# Reading an antibody interface with UPF0310 protein AKJ09_10364

A loop glutamate, flanked by proline, alanine and histidine, marks this site on the bacterial UPF0310 protein AKJ09_10364. The binder is an antibody Fv. All structures and binding outcomes here are computed predictions, not laboratory measurements.

Target: MSAWLGVVSCAHVQRGVAGSFAQLCHGKAAPLRRMKRGDWLVYYSPSLEMGGSPLRAFTAIGRIEDDEVFSFDMGGGFVPYRRRVRYLPAEHVALSDIQDRLELCARPNWGMALRRGHLPLSPLDLAVIASAMGVRSGVIPESHAA

Starting binder: VH: QVQLQESGPGLVKPSETLSLTCTVSGFFDGGAFKHWVRQAPGKGLEWLGVITNLGETQYNTPFTSRLTISVDTSKNQFSLKLSSVTAADTAVYYCARRFSSSEYHWGQGTLVTVSS VL: EIVLTQSPDFQSVTPKEKVTITCRASQSVEFALHWYQQKPDQSPKLLIKHANKLASGIPSRFSGSGSGTDFTLTINSLEAEDAATYYCQQKFSKPYTFGQGTKLEIK

The two are predicted to dock like this:
Amino acid sequence: MSAWLGVVSCAHVQRGVAGSFAQLCHGKAAPLRRMKRGDWLVYYSPSLEMGGSPLRAFTAIGRIEDDEVFSFDMGGGFVPYRRRVRYLPAEHVALSDIQDRLELCARPNWGMALRRGHLPLSPLDLAVIASAMGVRSGVIPESHAA
Amino acid sequence: QVQLQESGPGLVKPSETLSLTCTVSGFFDGGAFKHWVRQAPGKGLEWLGVITNLGETQYNTPFTSRLTISVDTSKNQFSLKLSSVTAADTAVYYCARRFSSSEYHWGQGTLVTVSS
Amino acid sequence: EIVLTQSPDFQSVTPKEKVTITCRASQSVEFALHWYQQKPDQSPKLLIKHANKLASGIPSRFSGSGSGTDFTLTINSLEAEDAATYYCQQKFSKPYTFGQGTKLEIK
């Protein structure tokens, strides 16, 4: 069972939370296919809206619900891929509040890694982020059972 | 700027229901946890409960049978109801929620007295 | 339920002294420990978040340390305005409990 970080504006994260889905890397299928059912997905939002005011916070956490990668017609010829996610109750946490506890931020040029939009998250970093977001750490599922 | 304001009756009779509303002005972030905390006169802070960003409620153990926390997003409000009150429920009641990723904001508090 | 025990309950202190207040958790709360200041007739004000991060607008004389079960709030050079009651709170596990408080007074 793996953990992943998705880099998505807060407004898009909120839509995904409301709709119980993930859409990553401008709607590409490949990042979604790399994840397995039961994997953790954490969102980092550099901004409130795409291209808008800075936020720099972790904004959602959930688990990949099933194995299906599906397309969704958003109109205007845009048909991104999505994946179902079961989101947990969680508060936003500023990166600056926990940055010094994260392996992700341990090297000087870590911000360049975030431009990938989807990357692996270590077990340590998952635990630090989830705890700070108010996810019950003793209830973070270790099992794939639904 | 974000402000929280508690409102409701300042006097409640024993055995009745204490009802308070927290109104959030300025920016409203629907993703925040929304808390109620109280403080009896001369005593410490007591966490009452929370409604999460996904609508899940959790109440402190002594209040599980008497407490209801709810949210009305159309009015930027969240509310507290505490049933079957006694003099022991006399306290200043605070609402609190996170406004930004970095900090919590508290209301100014409202005193509720339970007395005949 | 996680019990937080603060020490001392009360301390009378001289301005410019260093003040240390401790908070011990009955089980690990990792770094999910926060400190509040409450002055008479005011709502609590966040001082320290996540054990050691200074909240916005808080003077640098305040600092926090610790993880797991043992936490410390330090006021490096006490000022008269720091006379208040100080509370720790854990947000690791619901219910989100508070310590009993530490009252600081100025001599």

HC and LC mark the binder's heavy and light chains; unprefixed residues belong to the target. Numbering is sequential along each chain. Each candidate is compared with the parent sequence, the best design so far.

## Candidate 1

Do HC Phe33Asn and LC Phe31Asp improve or worsen binding?

Prediction: They worsen it greatly. In the parent sequence, HC Phe33 in CDR-H1 rests against Pro89, Ala90 and Glu91, while LC Phe31 in CDR-L1 meets Ile98, Arg101, Val128 and Ala132. Polar replacements probably suit these largely nonpolar patches poorly, and no reliable complex emerges.

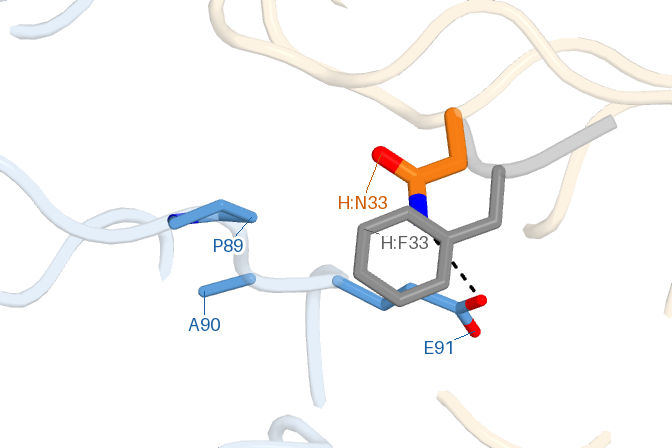
HC Phe33Asn, with the old side chain gray, the new one orange, and target Pro89, Ala90 and Glu91 blue. Here and below, any dashes link polar atoms that lie close in one sampled model; the text goes by what most predictions agree on, which may be fewer bonds.

## Candidate 2

With HC Thr52Trp, HC Arg98Trp, HC Ser101Met and LC Asn52Ser, is the complex more or less stable?

Prediction: Much less stable. In CDR-H3, HC Trp98 loses arginine's salt bridge to Glu91 and hydrogen bond to the His92 backbone. HC Met101 reaches Leu55, but the binder shifts, possibly to accommodate the added bulk.

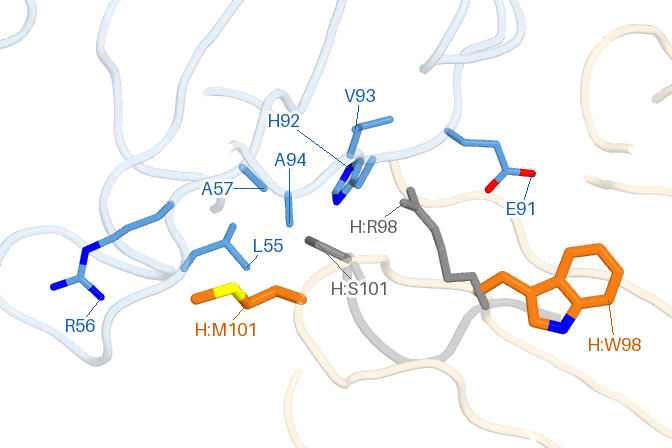
HC Ser101Met and HC Arg98Trp with Leu55, Glu91, His92 and Ala94.

## Candidate 3

Judge HC Phe33Ile with LC Phe31Gln: does binding drop?

Prediction: Yes, sharply. The rings lying against the Pro89 loop and the Val128 helix both disappear, and the binder cannot be placed reliably. Either loss could be responsible.

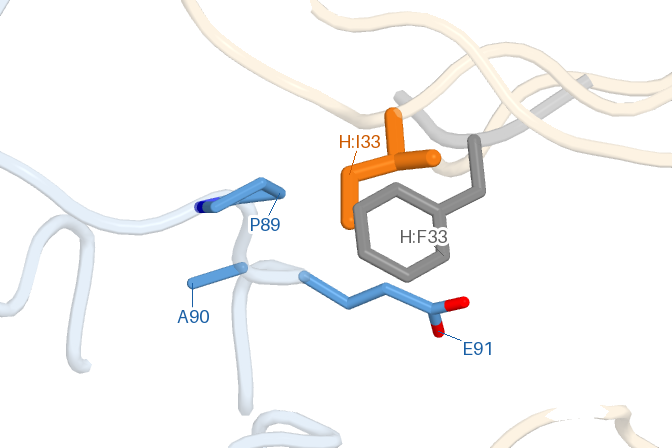
HC Phe33Ile with Pro89, Ala90 and Glu91.

## Candidate 4

Is HC Gln58Met with LC Lys53Asn an improvement or a regression?

Prediction: A large regression. LC Asn53 in CDR-L2 hydrogen-bonds to the Asp97 backbone but gives up lysine's salt bridge to Asp100. HC position 58 makes no lasting contact either way, and HC Phe33 loses its backbone bond to Glu91. Both lost interactions may contribute.

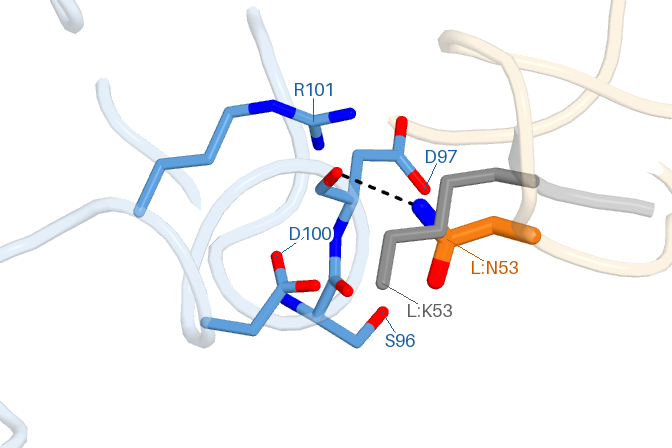
LC Lys53Asn with Ser96, Asp97, Asp100 and Arg101.

## Candidate 5

What is the call on HC Arg98His with LC Lys49Arg: keep, cut or indifferent?

Prediction: Cut; binding worsens greatly. HC Arg98 pairs with Glu91 and framework LC Lys49 with Asp97, whereas the mutant finds no dependable arrangement. Histidine, shorter and mostly uncharged, is a plausible but unisolated cause.

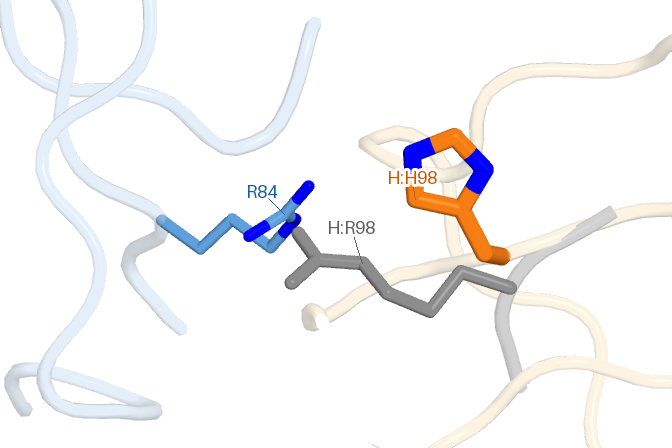
HC Arg98His with Arg84, the old binder overlaid on the new pose.

## Candidate 6

Does HC Arg98Lys improve or worsen binding?

Prediction: It improves it, and joins the parent sequence. Lysine preserves the positive charge and the bond to the His92 backbone, while LC Phe92 gains contact with Arg136. The Glu91 salt bridge disappears, however, so the contacts do not readily explain the gain.

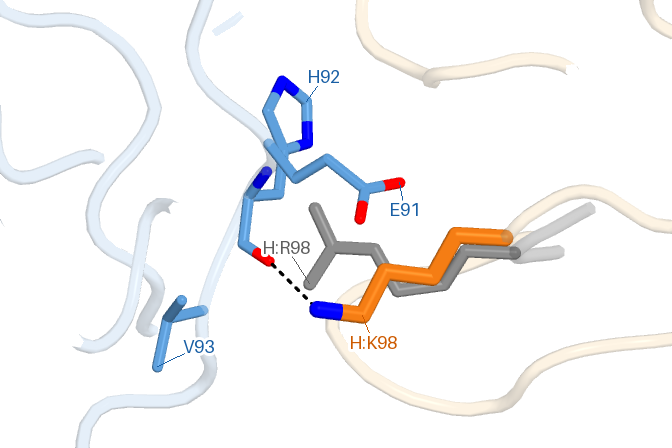
HC Arg98Lys with Glu91, His92 and Val93.

## Candidate 7

Would HC Leu54Ile, HC Glu56Asp, HC Ser100Gly and LC Lys94Arg make the complex more or less stable?

Prediction: Less stable. In CDR-H2, HC Ile54 still meets Leu88 and Pro89, but the shorter HC Asp56 only grazes Pro89, where glutamate sits snugly. The other two replacements make marginal contacts. Looser packing or glycine's flexibility may be the cost.

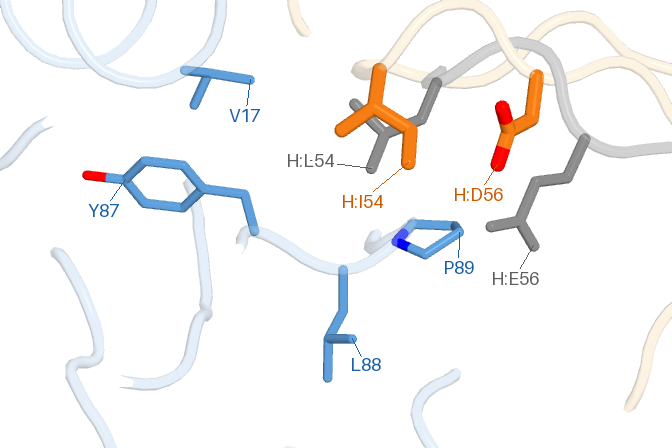
HC Leu54Ile and HC Glu56Asp with Val17, Tyr87, Leu88 and Pro89.

## Candidate 8

Judge HC Gln58Asp: does binding drop?

Prediction: No, it holds about steady, and the parent sequence stays. Neither side chain consistently reaches the target, and the contact changes elsewhere apparently balance out.

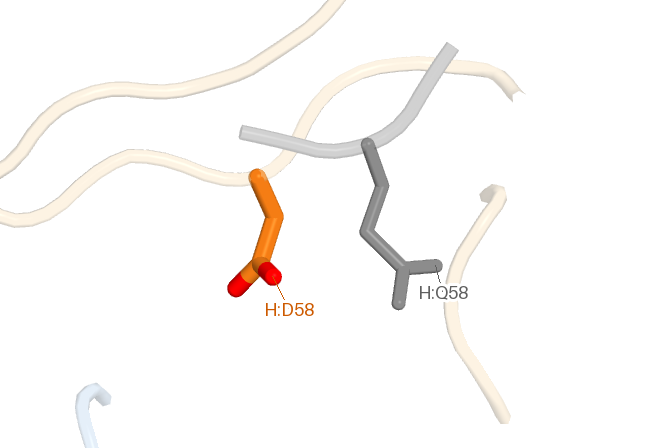
HC Gln58Asp, with no target residue close enough to draw.

## Candidate 9

Is HC Gln58Asp with HC Ser101Ala an improvement or a regression?

Prediction: An improvement; both mutations carry forward. HC Ser101 touches only Ala94, whereas alanine nestles against His92, Val93 and Ala94 and bonds backbone to backbone with Ala94. Since HC Gln58Asp alone is neutral, this small nonpolar side chain probably supplies the gain.

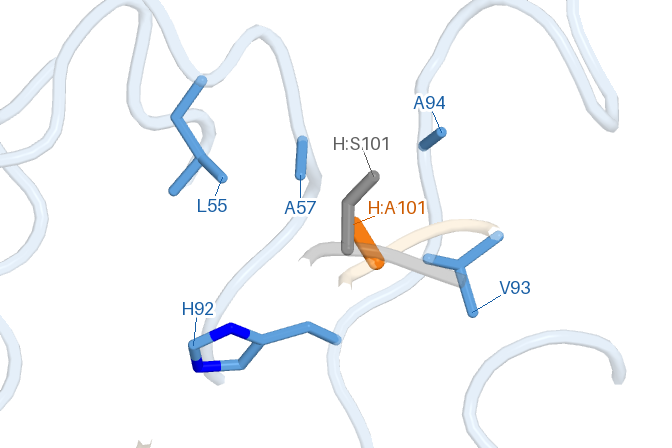
HC Ser101Ala with His92, Val93 and Ala94.

## Candidate 10

Keep, cut or indifferent: HC Asn53Gln, HC Ala101Gly, LC Phe31Leu and LC Ser93Phe?

Prediction: Cut; binding falls steeply. HC Gly101 loses alanine's hold on the loop, LC Leu31 retains only Arg101, and the binder moves. New contacts from HC Gln53 to Leu88 and LC Phe93 to Arg136 apparently cannot replace the lost nonpolar packing.

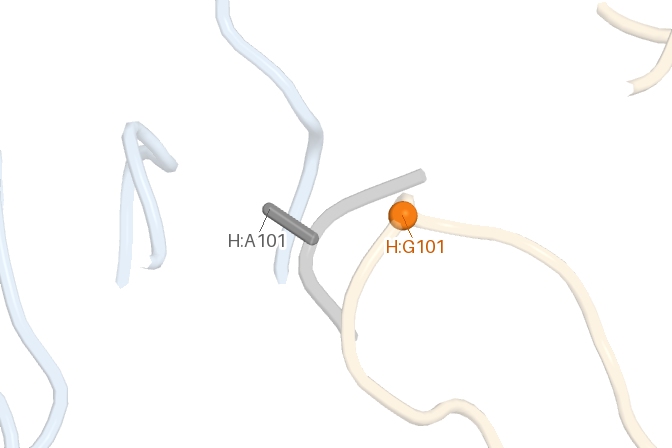
HC Ala101Gly, the old binder overlaid on the new pose, with no target residue close enough to draw.

## Candidate 11

Do HC Ala32Ser, HC Ser100Glu, LC Ala32Leu and LC Phe92Lys improve or worsen binding?

Prediction: They improve it, and all enter the parent sequence. LC Leu32 reaches Ser131, which alanine does not. In CDR-L3, LC Lys92 exchanges packing against Ser137 for a backbone hydrogen bond and adds a salt bridge to Glu142. The HC mutations make little direct contact, but HC Lys98 and HC Tyr104 now engage Glu91. Better charge pairing may help, though no mutation earns the credit alone.

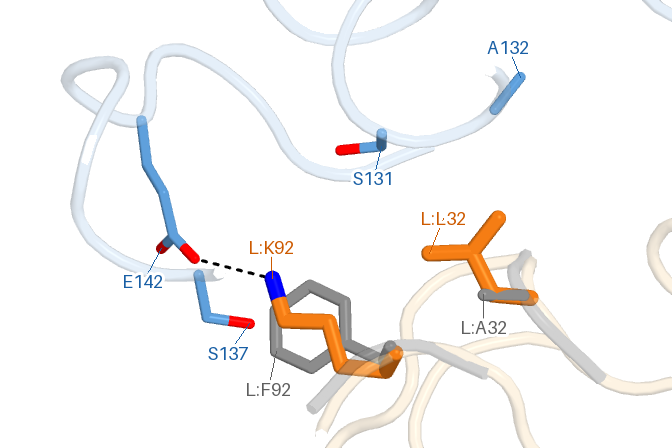
LC Phe92Lys and LC Ala32Leu with Ser131, Ala132, Ser137 and Glu142.

## Candidate 12

With LC Phe31Tyr, is the complex more or less stable?

Prediction: About equally stable, so phenylalanine stays. Tyrosine's ring still lies against Arg101 and Val128. Hydrogen bonds to the Val128 and Ala132 backbones seem to offset lost packing against Ser131 and Ala132.

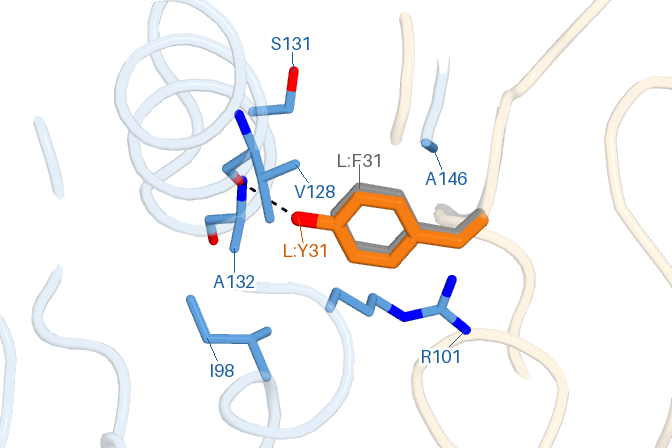
LC Phe31Tyr with Arg101, Val128, Ser131 and Ala132.

## Candidate 13

Judge HC Gly31Arg with HC Ser32Thr: does binding drop?

Prediction: Yes, it drops. HC Arg31 reaches Val17 and Tyr87 but forfeits glycine's backbone bond to His92. HC Thr32 remains peripheral, and HC Lys98 loses its Glu91 salt bridge. Larger side chains may distort this part of CDR-H1.

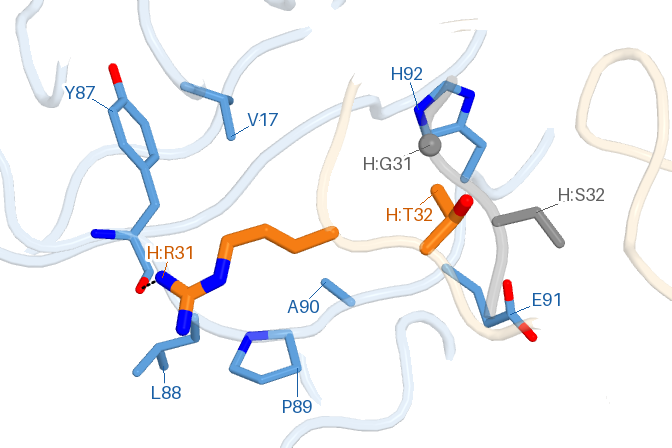
HC Gly31Arg and HC Ser32Thr with Val17, Tyr87, Glu91 and His92, the old binder overlaid on the new pose.

## Candidate 14

Are HC Asn53Leu, HC Lys98Val, LC Asn52Ser and LC Ser93Val an improvement or a regression?

Prediction: A large regression. HC Leu53 loses asparagine's bond to the Ala90 backbone. HC Val98 touches Glu91 but lacks lysine's salt bridge and His92 bond. The LC positions have only faint contacts to lose, so the missing HC polar groups are the likelier cause.

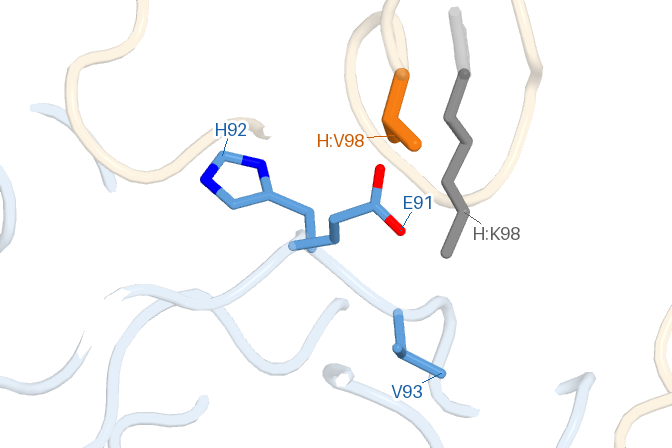
HC Lys98Val with Glu91, His92 and Val93.

## Candidate 15

What is the call on HC Asp29Ile: keep, cut or indifferent?

Prediction: Indifferent; binding is roughly flat, and aspartate stays. This CDR-H1 position goes from brushing His92 to leaning on Leu48, and HC Gly30 gains a backbone bond to His92. The contacts do not explain why no benefit follows.

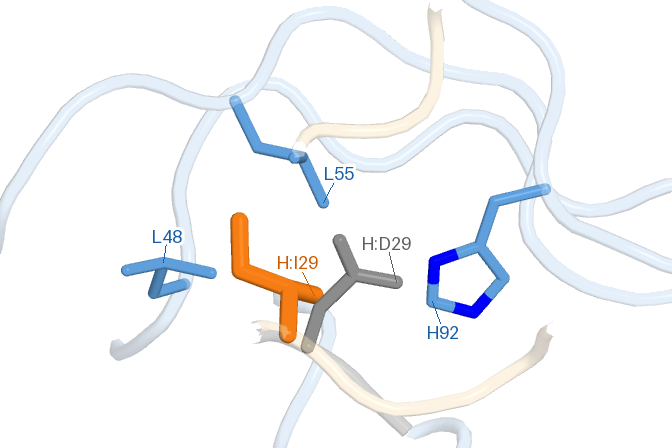
HC Asp29Ile with Leu48, Leu55 and His92.

## Candidate 16

Do HC Ser32Phe, HC Phe33Ile, HC Leu54Val and LC Lys49Asp improve or worsen binding?

Prediction: They worsen it greatly. HC Phe32 gains His92, but HC Ile33 and HC Val54 both leave Pro89. LC Asp49 replaces a salt bridge with a negative charge beside Asp97. Repulsion and lost packing probably combine.

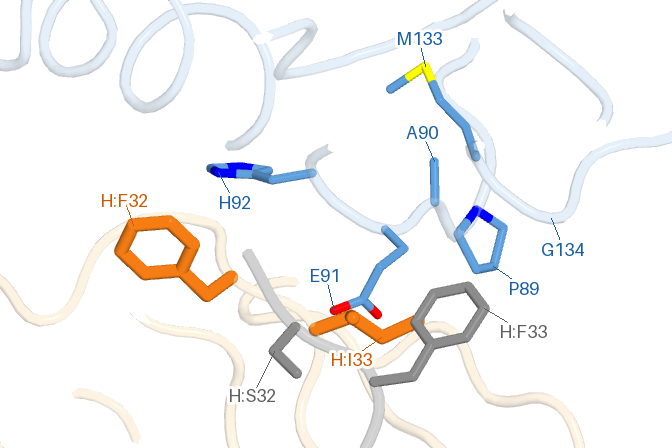
HC Phe33Ile and HC Ser32Phe with Pro89, Ala90, Glu91 and His92.

## What this target wants

Candidate 11 is the best design, predicted to bind far better than the start. It carries HC Ala32Ser, HC Gln58Asp, HC Arg98Lys, HC Ser100Glu, HC Ser101Ala, LC Ala32Leu and LC Phe92Lys.

Final binder: VH: QVQLQESGPGLVKPSETLSLTCTVSGFFDGGSFKHWVRQAPGKGLEWLGVITNLGETDYNTPFTSRLTISVDTSKNQFSLKLSSVTAADTAVYYCARKFEASEYHWGQGTLVTVSS VL: EIVLTQSPDFQSVTPKEKVTITCRASQSVEFLLHWYQQKPDQSPKLLIKHANKLASGIPSRFSGSGSGTDFTLTINSLEAEDAATYYCQQKKSKPYTFGQGTKLEIK

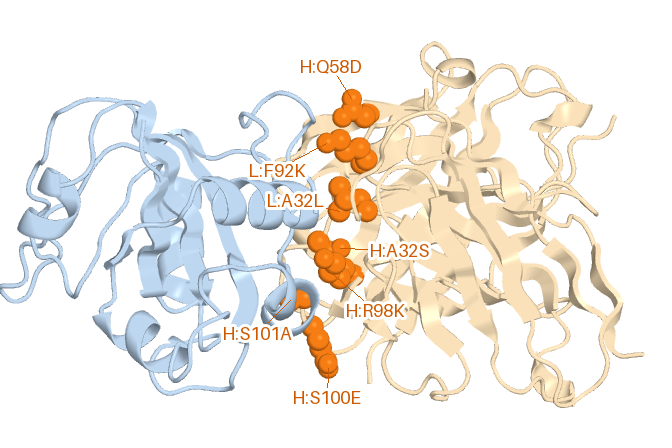
The final complex, with the target pale blue, the binder pale orange and side chains that differ from the start as orange spheres.

Along the loop from Pro89 to Ala94, the predictions favor aromatic HC Phe33, small HC Ala101, and HC Lys98 and HC Tyr104 facing Glu91. HC Gly31 and HC Asn53 add hydrogen bonds to the target backbone. Against the helices, they favor phenylalanine or tyrosine at LC position 31. Opposite charges complete the modelled interface: LC Lys49 with Asp97, LC Lys92 with Glu142, and HC Glu56 and HC Asp58 with Arg136.

The predictions disfavor removing the HC Phe33 or LC Phe31 rings, neutralizing HC position 98, or placing an acid beside Asp97. These cautions rest on grouped mutations, so each is less certain than the preference for lysine over arginine at HC position 98.